# Side-chain swaps in a minibinder for a DSBA oxidoreductase

The target is a DSBA oxidoreductase from Actinomycetes.

Target sequence: MLRAHFVERRDISAAETLQGIAAAAGFAEGGRLLSEGGAEAYVREALLRGKAIGVRTSPTLVIDGEALAGAHAPEVIARFVARAVAEPRRELPAEVERLRLAEALLDKGDPLGCLTLLGELMTEYPEERTVRMLAARAHFHSAQLSRARGGLEALVAQNPDDAYARLLLGRALERQGEHEEAAPHLRIAVAMNPEYGKTG

Starting minibinder: MIKIFIFKSDDDIYFAVFYKELKTGTNIELFAFFEESEEDKKNRFFFRLDGGPVFFFSDEKEFETFKSFIKILEKLD

Modelled complex:
Amino acid sequence: MLRAHFVERRDISAAETLQGIAAAAGFAEGGRLLSEGGAEAYVREALLRGKAIGVRTSPTLVIDGEALAGAHAPEVIARFVARAVAEPRRELPAEVERLRLAEALLDKGDPLGCLTLLGELMTEYPEERTVRMLAARAHFHSAQLSRARGGLEALVAQNPDDAYARLLLGRALERQGEHEEAAPHLRIAVAMNPEYGKTG
Amino acid sequence: MIKIFIFKSDDDIYFAVFYKELKTGTNIELFAFFEESEEDKKNRFFFRLDGGPVFFFSDEKEFETFKSFIKILEKLD
């Protein structure tokens, strides 16, 4: 049984007030999560998924990746729910969708969130170049330079002509103070793509 | 049954996910973001969990929308 409170607290103005308190009986873990961190892993992942798909307003209803954000009349909400439940969006394979969400987080400046979503993919698809490159990018942008370096060294060894992987490897080595080791990677990266040689 | 997961960030922002899985396996998630602030304490509209935090809405339309979401979720099986 859902137990929730809707309480309109009167402001200091003479504004009209609505009072509604819904006691949420049967909340499984809702009321205790703040003090115990019980389902913290689920909550964190749900928030990362919301961030990745662009949920920025409250409230937002999400059904199988389809979102209804902002204020709506009850009839609009009911139609959205009925349609989304009856006609789910076409879904990519779960691992592909997770990779897209992880990359979206990195693009939004959340490399740690990216790594959180990547975790299972790195275990299940450790040889997939797209996964490995995204992980290396996320490690680099979260200042995990030793991990970024290790991943990038492996990527460069596999594909020595990957100019971007060499650029990131050289930059990771420079940030670690390994200037002599960084230089050949940076020179090769610039030779392959002169745009990488621009300072700025 | 609707499960409610609440996370308080270090910035005093509450994140709530109201979660329900339908018999068909469809997952429904209602996201709500709340910030406790002096401005929020003046709002006419708020939502309170029994034994939990108070969530404030500054916009009546969003508050009514949120209530409508909850009522619809409660009716789904």

All structures and binding effects here are predictions, not measurements, and may be mistaken.

## 1. T26K

For the T26K variant, predicted binding grows stronger than in the starting design. On the binder's third strand, threonine only grazes target I63 and D64. Lysine lies against target D64 and R89 and hydrogen-bonds to the backbone of A84, V85 and E87. Its length probably lets the amine reach carbonyls that threonine cannot. This variant becomes the template, the best design so far, on which further swaps are made.

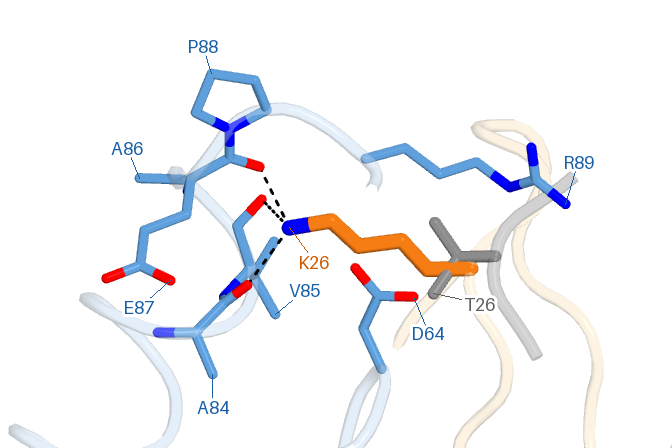
T26K beside target D64 and A84 through R89, with the old side chain gray, the new one orange and the target's residues blue. Only one of the repeated predictions is pictured each time, with dashes for its possible hydrogen bonds; a bond that most other predictions lack is treated as absent in the text.

## 2. F46E

With F46E in place, the binder is expected to bind about as well as the template. On its fourth strand, both phenylalanine and glutamate merely brush target H5 and F6, so the ring apparently contributes little. The template is kept.

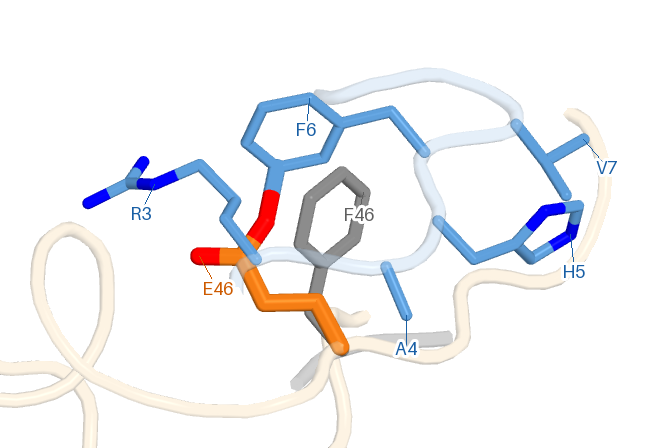
F46E with target R3 through V7.

## 3. Y14H, E29M and L76V

The sequence containing Y14H, E29M and L76V is predicted to bind more loosely and is set aside. On the binder's third strand, methionine keeps the backbone pairing with target V62 but cannot form the salt bridge that E29 makes to target R49. Near the C-terminus, the shorter valine loosens the contact with target V85. Position 14, on the second strand, has no steady contact either way. Either loss could explain the decline.

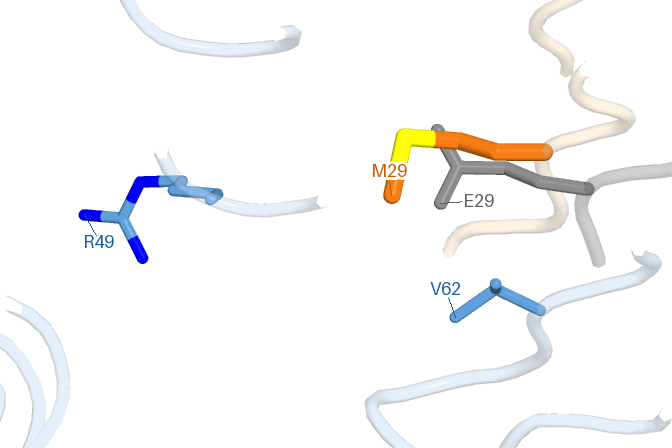
E29M with target R49 and V62.

## 4. L49M

Modelling L49M suggests essentially unchanged binding. Neither side chain at this binder loop position holds a steady contact with the target, which fits a neutral exchange of hydrophobic residues. The template stands.

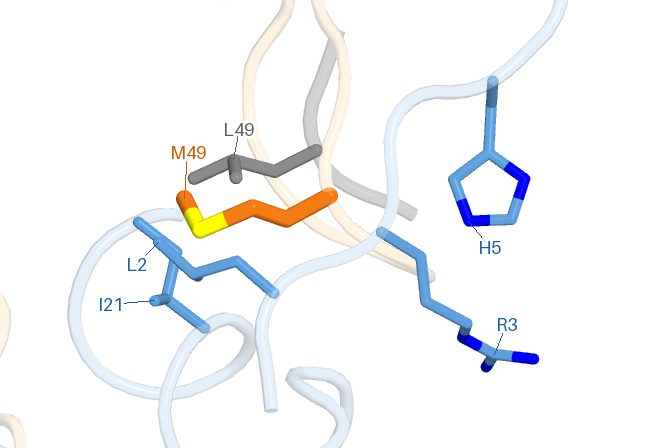
L49M with target L2, R3, H5 and I21.

## 5. F15D, L30R and F46Y

Carrying F15D, L30R and F46Y, the binder is severely impaired in predicted binding, and the swaps are dropped. Binder F15, on the second strand, largely loses its hold on target L47, and position 30, on the third, leaves target L61. Y46 hydrogen-bonds to target H5, but in a different overall pose. Placing charges against hydrophobic leucines is the likely cost, though neither swap is tested alone.

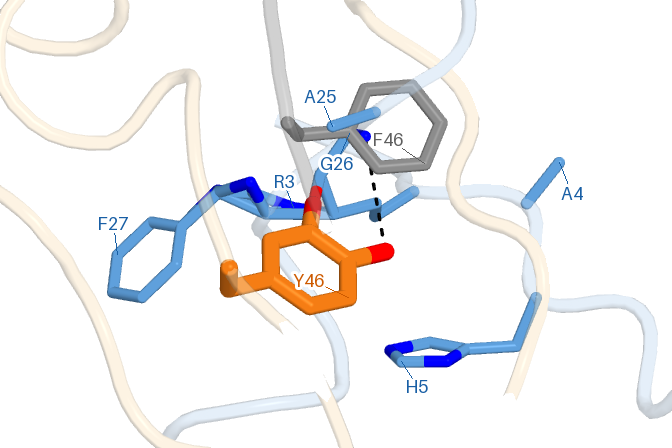
F46Y with target R3 through H5 and A25 through F27, the old binder laid onto the new pose.

## 6. K26R, A32Q and I72L

The variant with K26R, A32Q and I72L is predicted to bind less tightly than the template, which is retained. Locally, the swaps look favorable. Arginine keeps the lysine's backbone hydrogen bonds and forms a salt bridge with target D64; Q32, on the third strand, hydrogen-bonds to target S58; and L72, in the binder's helix, adds target I77 to its contact with V81. The pose shifts, however, and binder N27 loses its backbone pairing with target D64, while F66 and F69 lose packing. These distant losses may outweigh the gains.

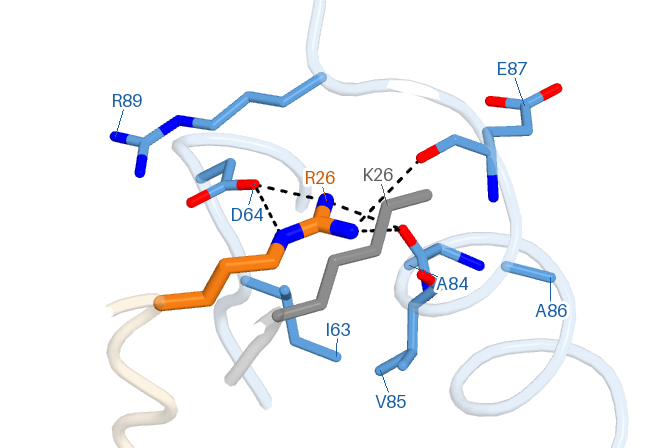
K26R with target I63, D64, A84 through E87 and R89.

## 7. T24D, G25Y and E36I

For the variant with T24D, G25Y and E36I, computed binding weakens. Binder loop position 24 still only skims target R89. On the third strand, position 25 keeps its backbone hydrogen bond to that arginine, and position 36 remains without steady contact. These sites do not explain the result, although the shifted pose separates binder I4 from target F27 and binder K26 from target D64. The swaps are discarded.

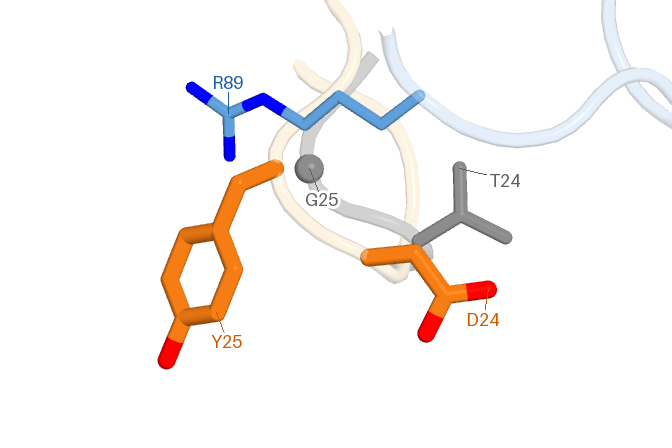
G25Y and T24D with target R89, the old binder laid onto the new pose.

## 8. D50L, F56T and I72Y

With D50L, F56T and I72Y, the binder is expected to bind much as before. Its positions 50, in a loop, and 56, on the fifth strand, make no lasting contact with either residue. Tyrosine 72 reaches target I77 as well as V81, suggesting room for a larger side chain but no evident reward. The template stays.

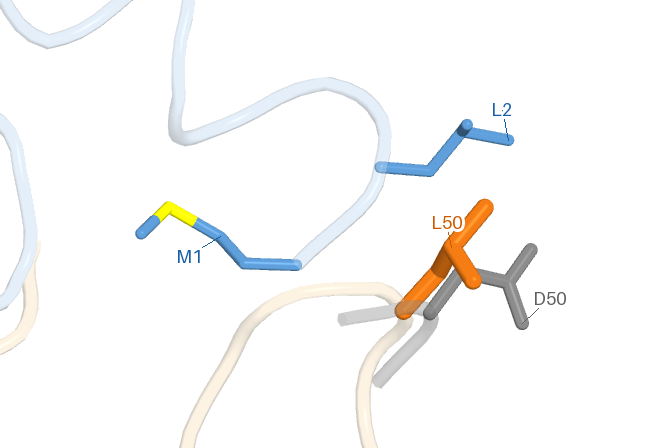
D50L with target M1 and L2, the old binder laid onto the new pose.

## 9. F7L, N27K and F46E

The sequence containing F7L, N27K and F46E binds with about the same predicted tightness and is not adopted. On the binder's first strand, leucine extends the contact with target V43 to F27, L33 and R44. E46 pairs with the backbone of target V7, whereas position 27, on the third strand, loses its pairing with target D64. Gains and losses may cancel.

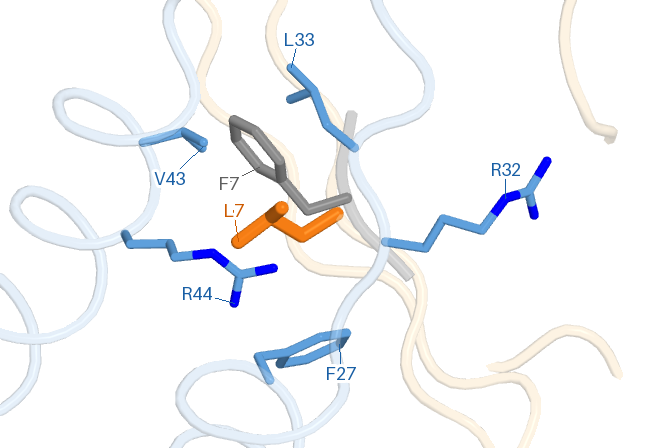
F7L with target F27, R32, L33, V43 and R44, the old binder laid onto the new pose.

## 10. N27I, L30T and F46N

Modelling N27I, L30T and F46N suggests poorer binding, so the template remains. Binder I27 preserves the backbone pairing with target D64, and N46 gives up contacts that were already faint. The clearest local loss is at position 30, where the small, polar threonine scarcely reaches target L61. As with L30R, the result is consistent with a need for hydrophobic bulk there.

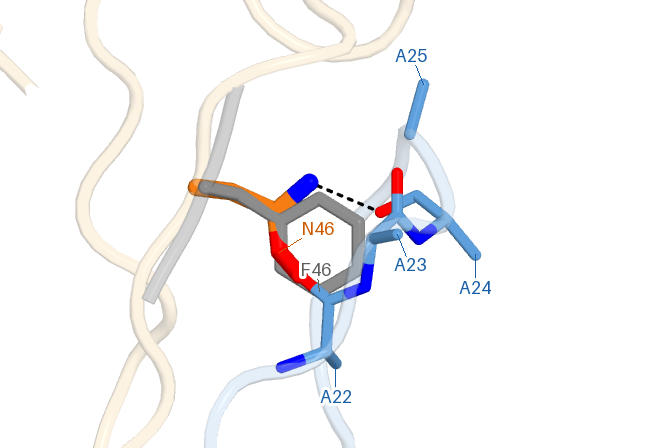
F46N with target A22 through A25, the old binder laid onto the new pose.

## 11. G52D

Carrying G52D, the binder is about level with the template in predicted binding. Glycine in this binder loop has no steady partner, and aspartate only brushes target H5, probably too lightly to matter. The swap is not kept.

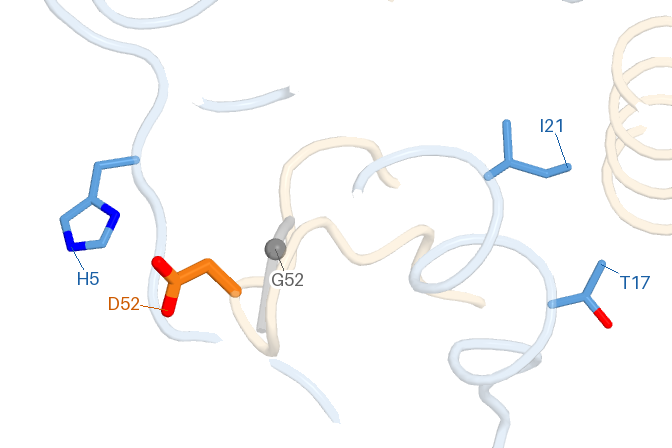
G52D with target H5, T17 and I21.

## 12. K3Y, K26T and I72E

The variant with K3Y, K26T and I72E is predicted to bind less tightly and is set aside. Restoring threonine at binder position 26 removes the hydrogen bonds to the target backbone at A84, V85 and E87, reversing the gain seen with T26K alone. In addition, first-strand position 3 loses target F27, and E72 brings a charge against the nonpolar target A78 and V81. All three swaps may contribute.

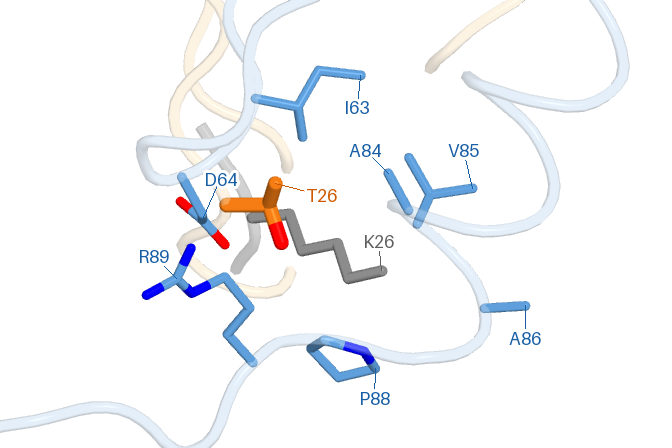
K26T with target I63, D64, A84 through A86, P88 and R89.

## 13. F31Y, N43Y and F46L

For the variant with F31Y, N43Y and F46L, predicted binding holds steady. On the binder's third strand, tyrosine preserves the packing against target V55 and V62 and the backbone pairing with T60, while adding G50. Either aromatic ring therefore seems to fit. Binder L46 settles against target H5 and V7, and loop position 43 stays unengaged. The template is unchanged.

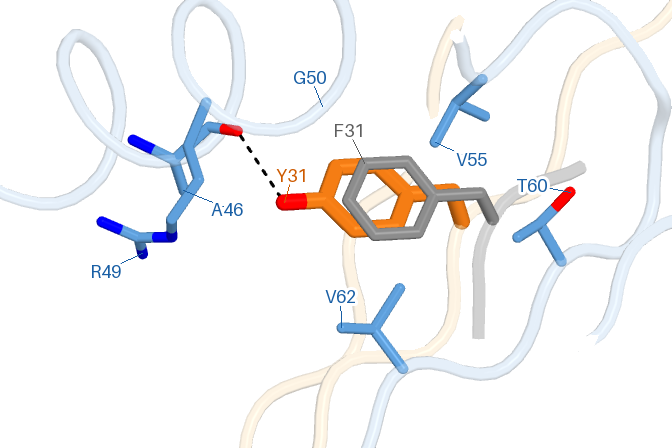
F31Y with target A46, R49, G50, V55, T60 and V62.

## 14. I28M, D50E and T65V

With I28M, D50E and T65V in place, the binder is expected to bind worse, and the swaps are dropped. Third-strand M28 keeps target I63 but loses L61, and E50 makes only glancing contacts. In the binder's helix, valine resembles threonine in shape but lacks its hydroxyl. It stays against target A71, yet loses P59 and the hydrogen bond to the H72 backbone, a plausible source of the decline.

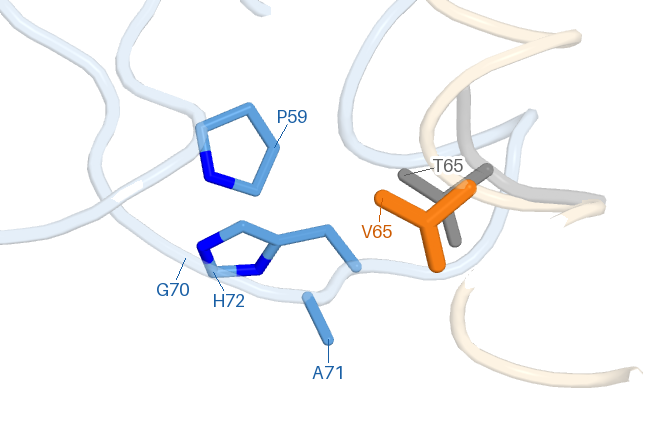
T65V with target P59 and G70 through H72, the old binder laid onto the new pose.

## 15. I28N, E36W and K67Q

The sequence containing I28N, E36W and K67Q is predicted to bind far more loosely and is discarded. No reliable pose emerges, so its contacts cannot be read. In the template, binder E36 and the helix residue K67 have no steady partners, whereas I28 rests against target L61 and I63. Suspicion thus falls on the polar asparagine, although the other swaps could disturb the fold.

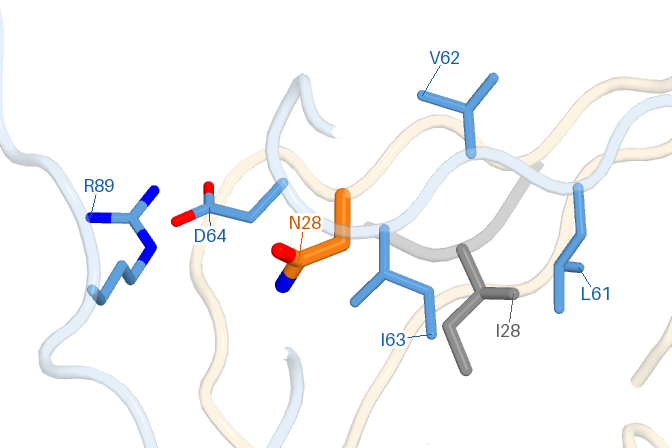
I28N with target L61 through D64 and R89, the variant laid onto the earlier design's pose.

## 16. I6S, F46E and T65S

Modelling I6S, F46E and T65S suggests better binding, and this variant becomes the template. Binder E46 now pairs with the backbone of target V7 and forms a salt bridge with R9, with which binder R44 also gains backbone pairing. S65 loses target P59 but, unlike valine, preserves the hydrogen bond to H72. First-strand position 6 touches the target only lightly before and after. Since F46E alone is neutral, any benefit from it seems to depend on the accompanying swaps.

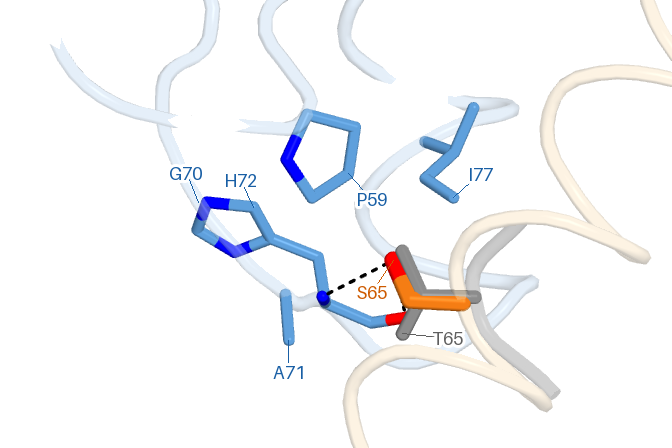
T65S with target P59, G70 through H72 and I77, the old binder laid onto the new pose.

## 17. A32M, S37V and R48P

Carrying A32M, S37V and R48P, the binder improves on the new template in predicted binding and replaces it. Where alanine only grazes target S58, M32 reaches L2 and P59. Binder loop position 37, previously unengaged, now lies against target H5 and F6 and pairs with the F6 backbone. In another loop, P48 gives up contacts with target H5 and V7 but removes a positive charge close to target R9.

As the pose shifts, binder E35 pairs with target A4, while binder R44 and F45 let go. The target's N-terminal segment thus changes partners, which may underlie the gain, though no swap can be credited alone.

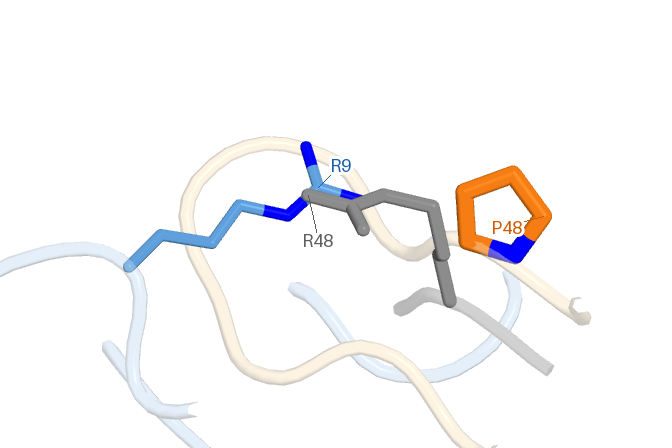
R48P with target R9, the old binder laid onto the new pose.

## 18. F5A, F55L and F63Y

The variant with F5A, F55L and F63Y is predicted to bind about as tightly as the template, which is retained. On the binder's first strand, alanine still contacts target A39 and Y42, so a ring appears unnecessary there. Fifth-strand L55 loosens the contact with target F6, and helix position 63 has no steady partner either way.

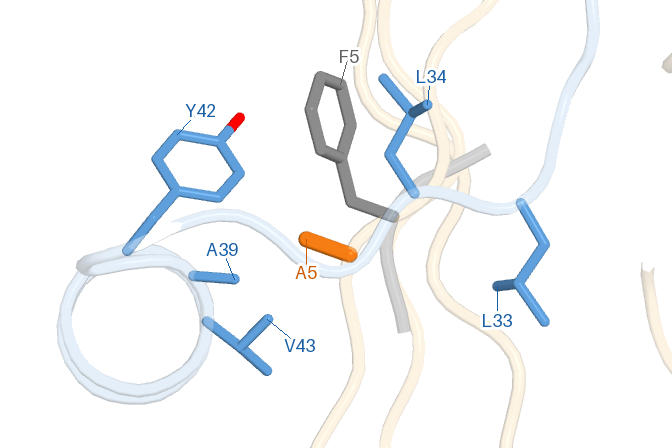
F5A with target L33, L34, A39, Y42 and V43.

## The resulting design

The best design is variant 17, which carries I6S, T26K, A32M, S37V, F46E, R48P and T65S. It is predicted to bind far better than the starting design, with a confidently modelled interface.

Final sequence: MIKIFSFKSDDDIYFAVFYKELKTGKNIELFMFFEEVEEDKKNRFEFPLDGGPVFFFSDEKEFESFKSFIKILEKLD

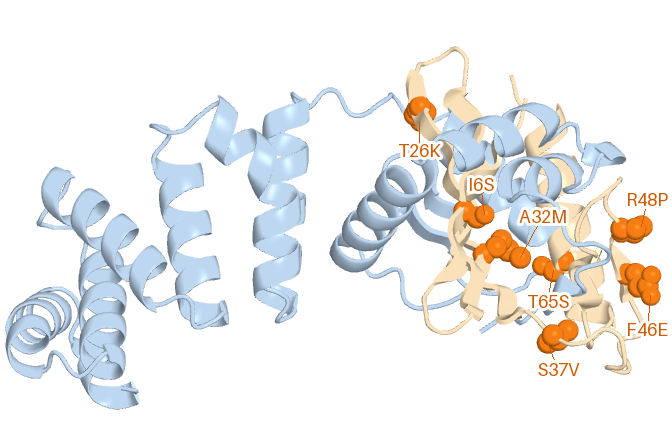
The final complex, with the target pale blue, the binder pale orange and side chains that differ from the start as orange spheres.

## What the target favors

The predictions favor an interface built on the binder's third strand, paired through its backbone with target T60 and V62. Along it, they favor lysine at binder position 26 to reach the target backbone around A84 and E87, branched hydrophobic residues at 28 and 30 against target I63 and L61, glutamate at 29 opposite target R49, and an aromatic ring at 31 against target V55 and V62. Only the lysine's benefit is isolated by a single swap.

Around this strand, the models favor hydrophobic residues at binder positions 7 and 15 against target V43 and L47, a hydroxyl at 65 for the target H72 backbone, and nonpolar bulk at 72 against target I77 and V81. Binder M32 and V37, introduced together with P48, engage the target's N-terminal segment. Binder positions 49 and 52 tolerate the swaps tried, and E46 has no steady contact in the final pose.

The changes to avoid, on these predictions, are charged or polar residues at binder positions 15, 28 and 30, a charge at 72, and removal of the lysine at 26, the acid at 29 or the hydroxyl at 65.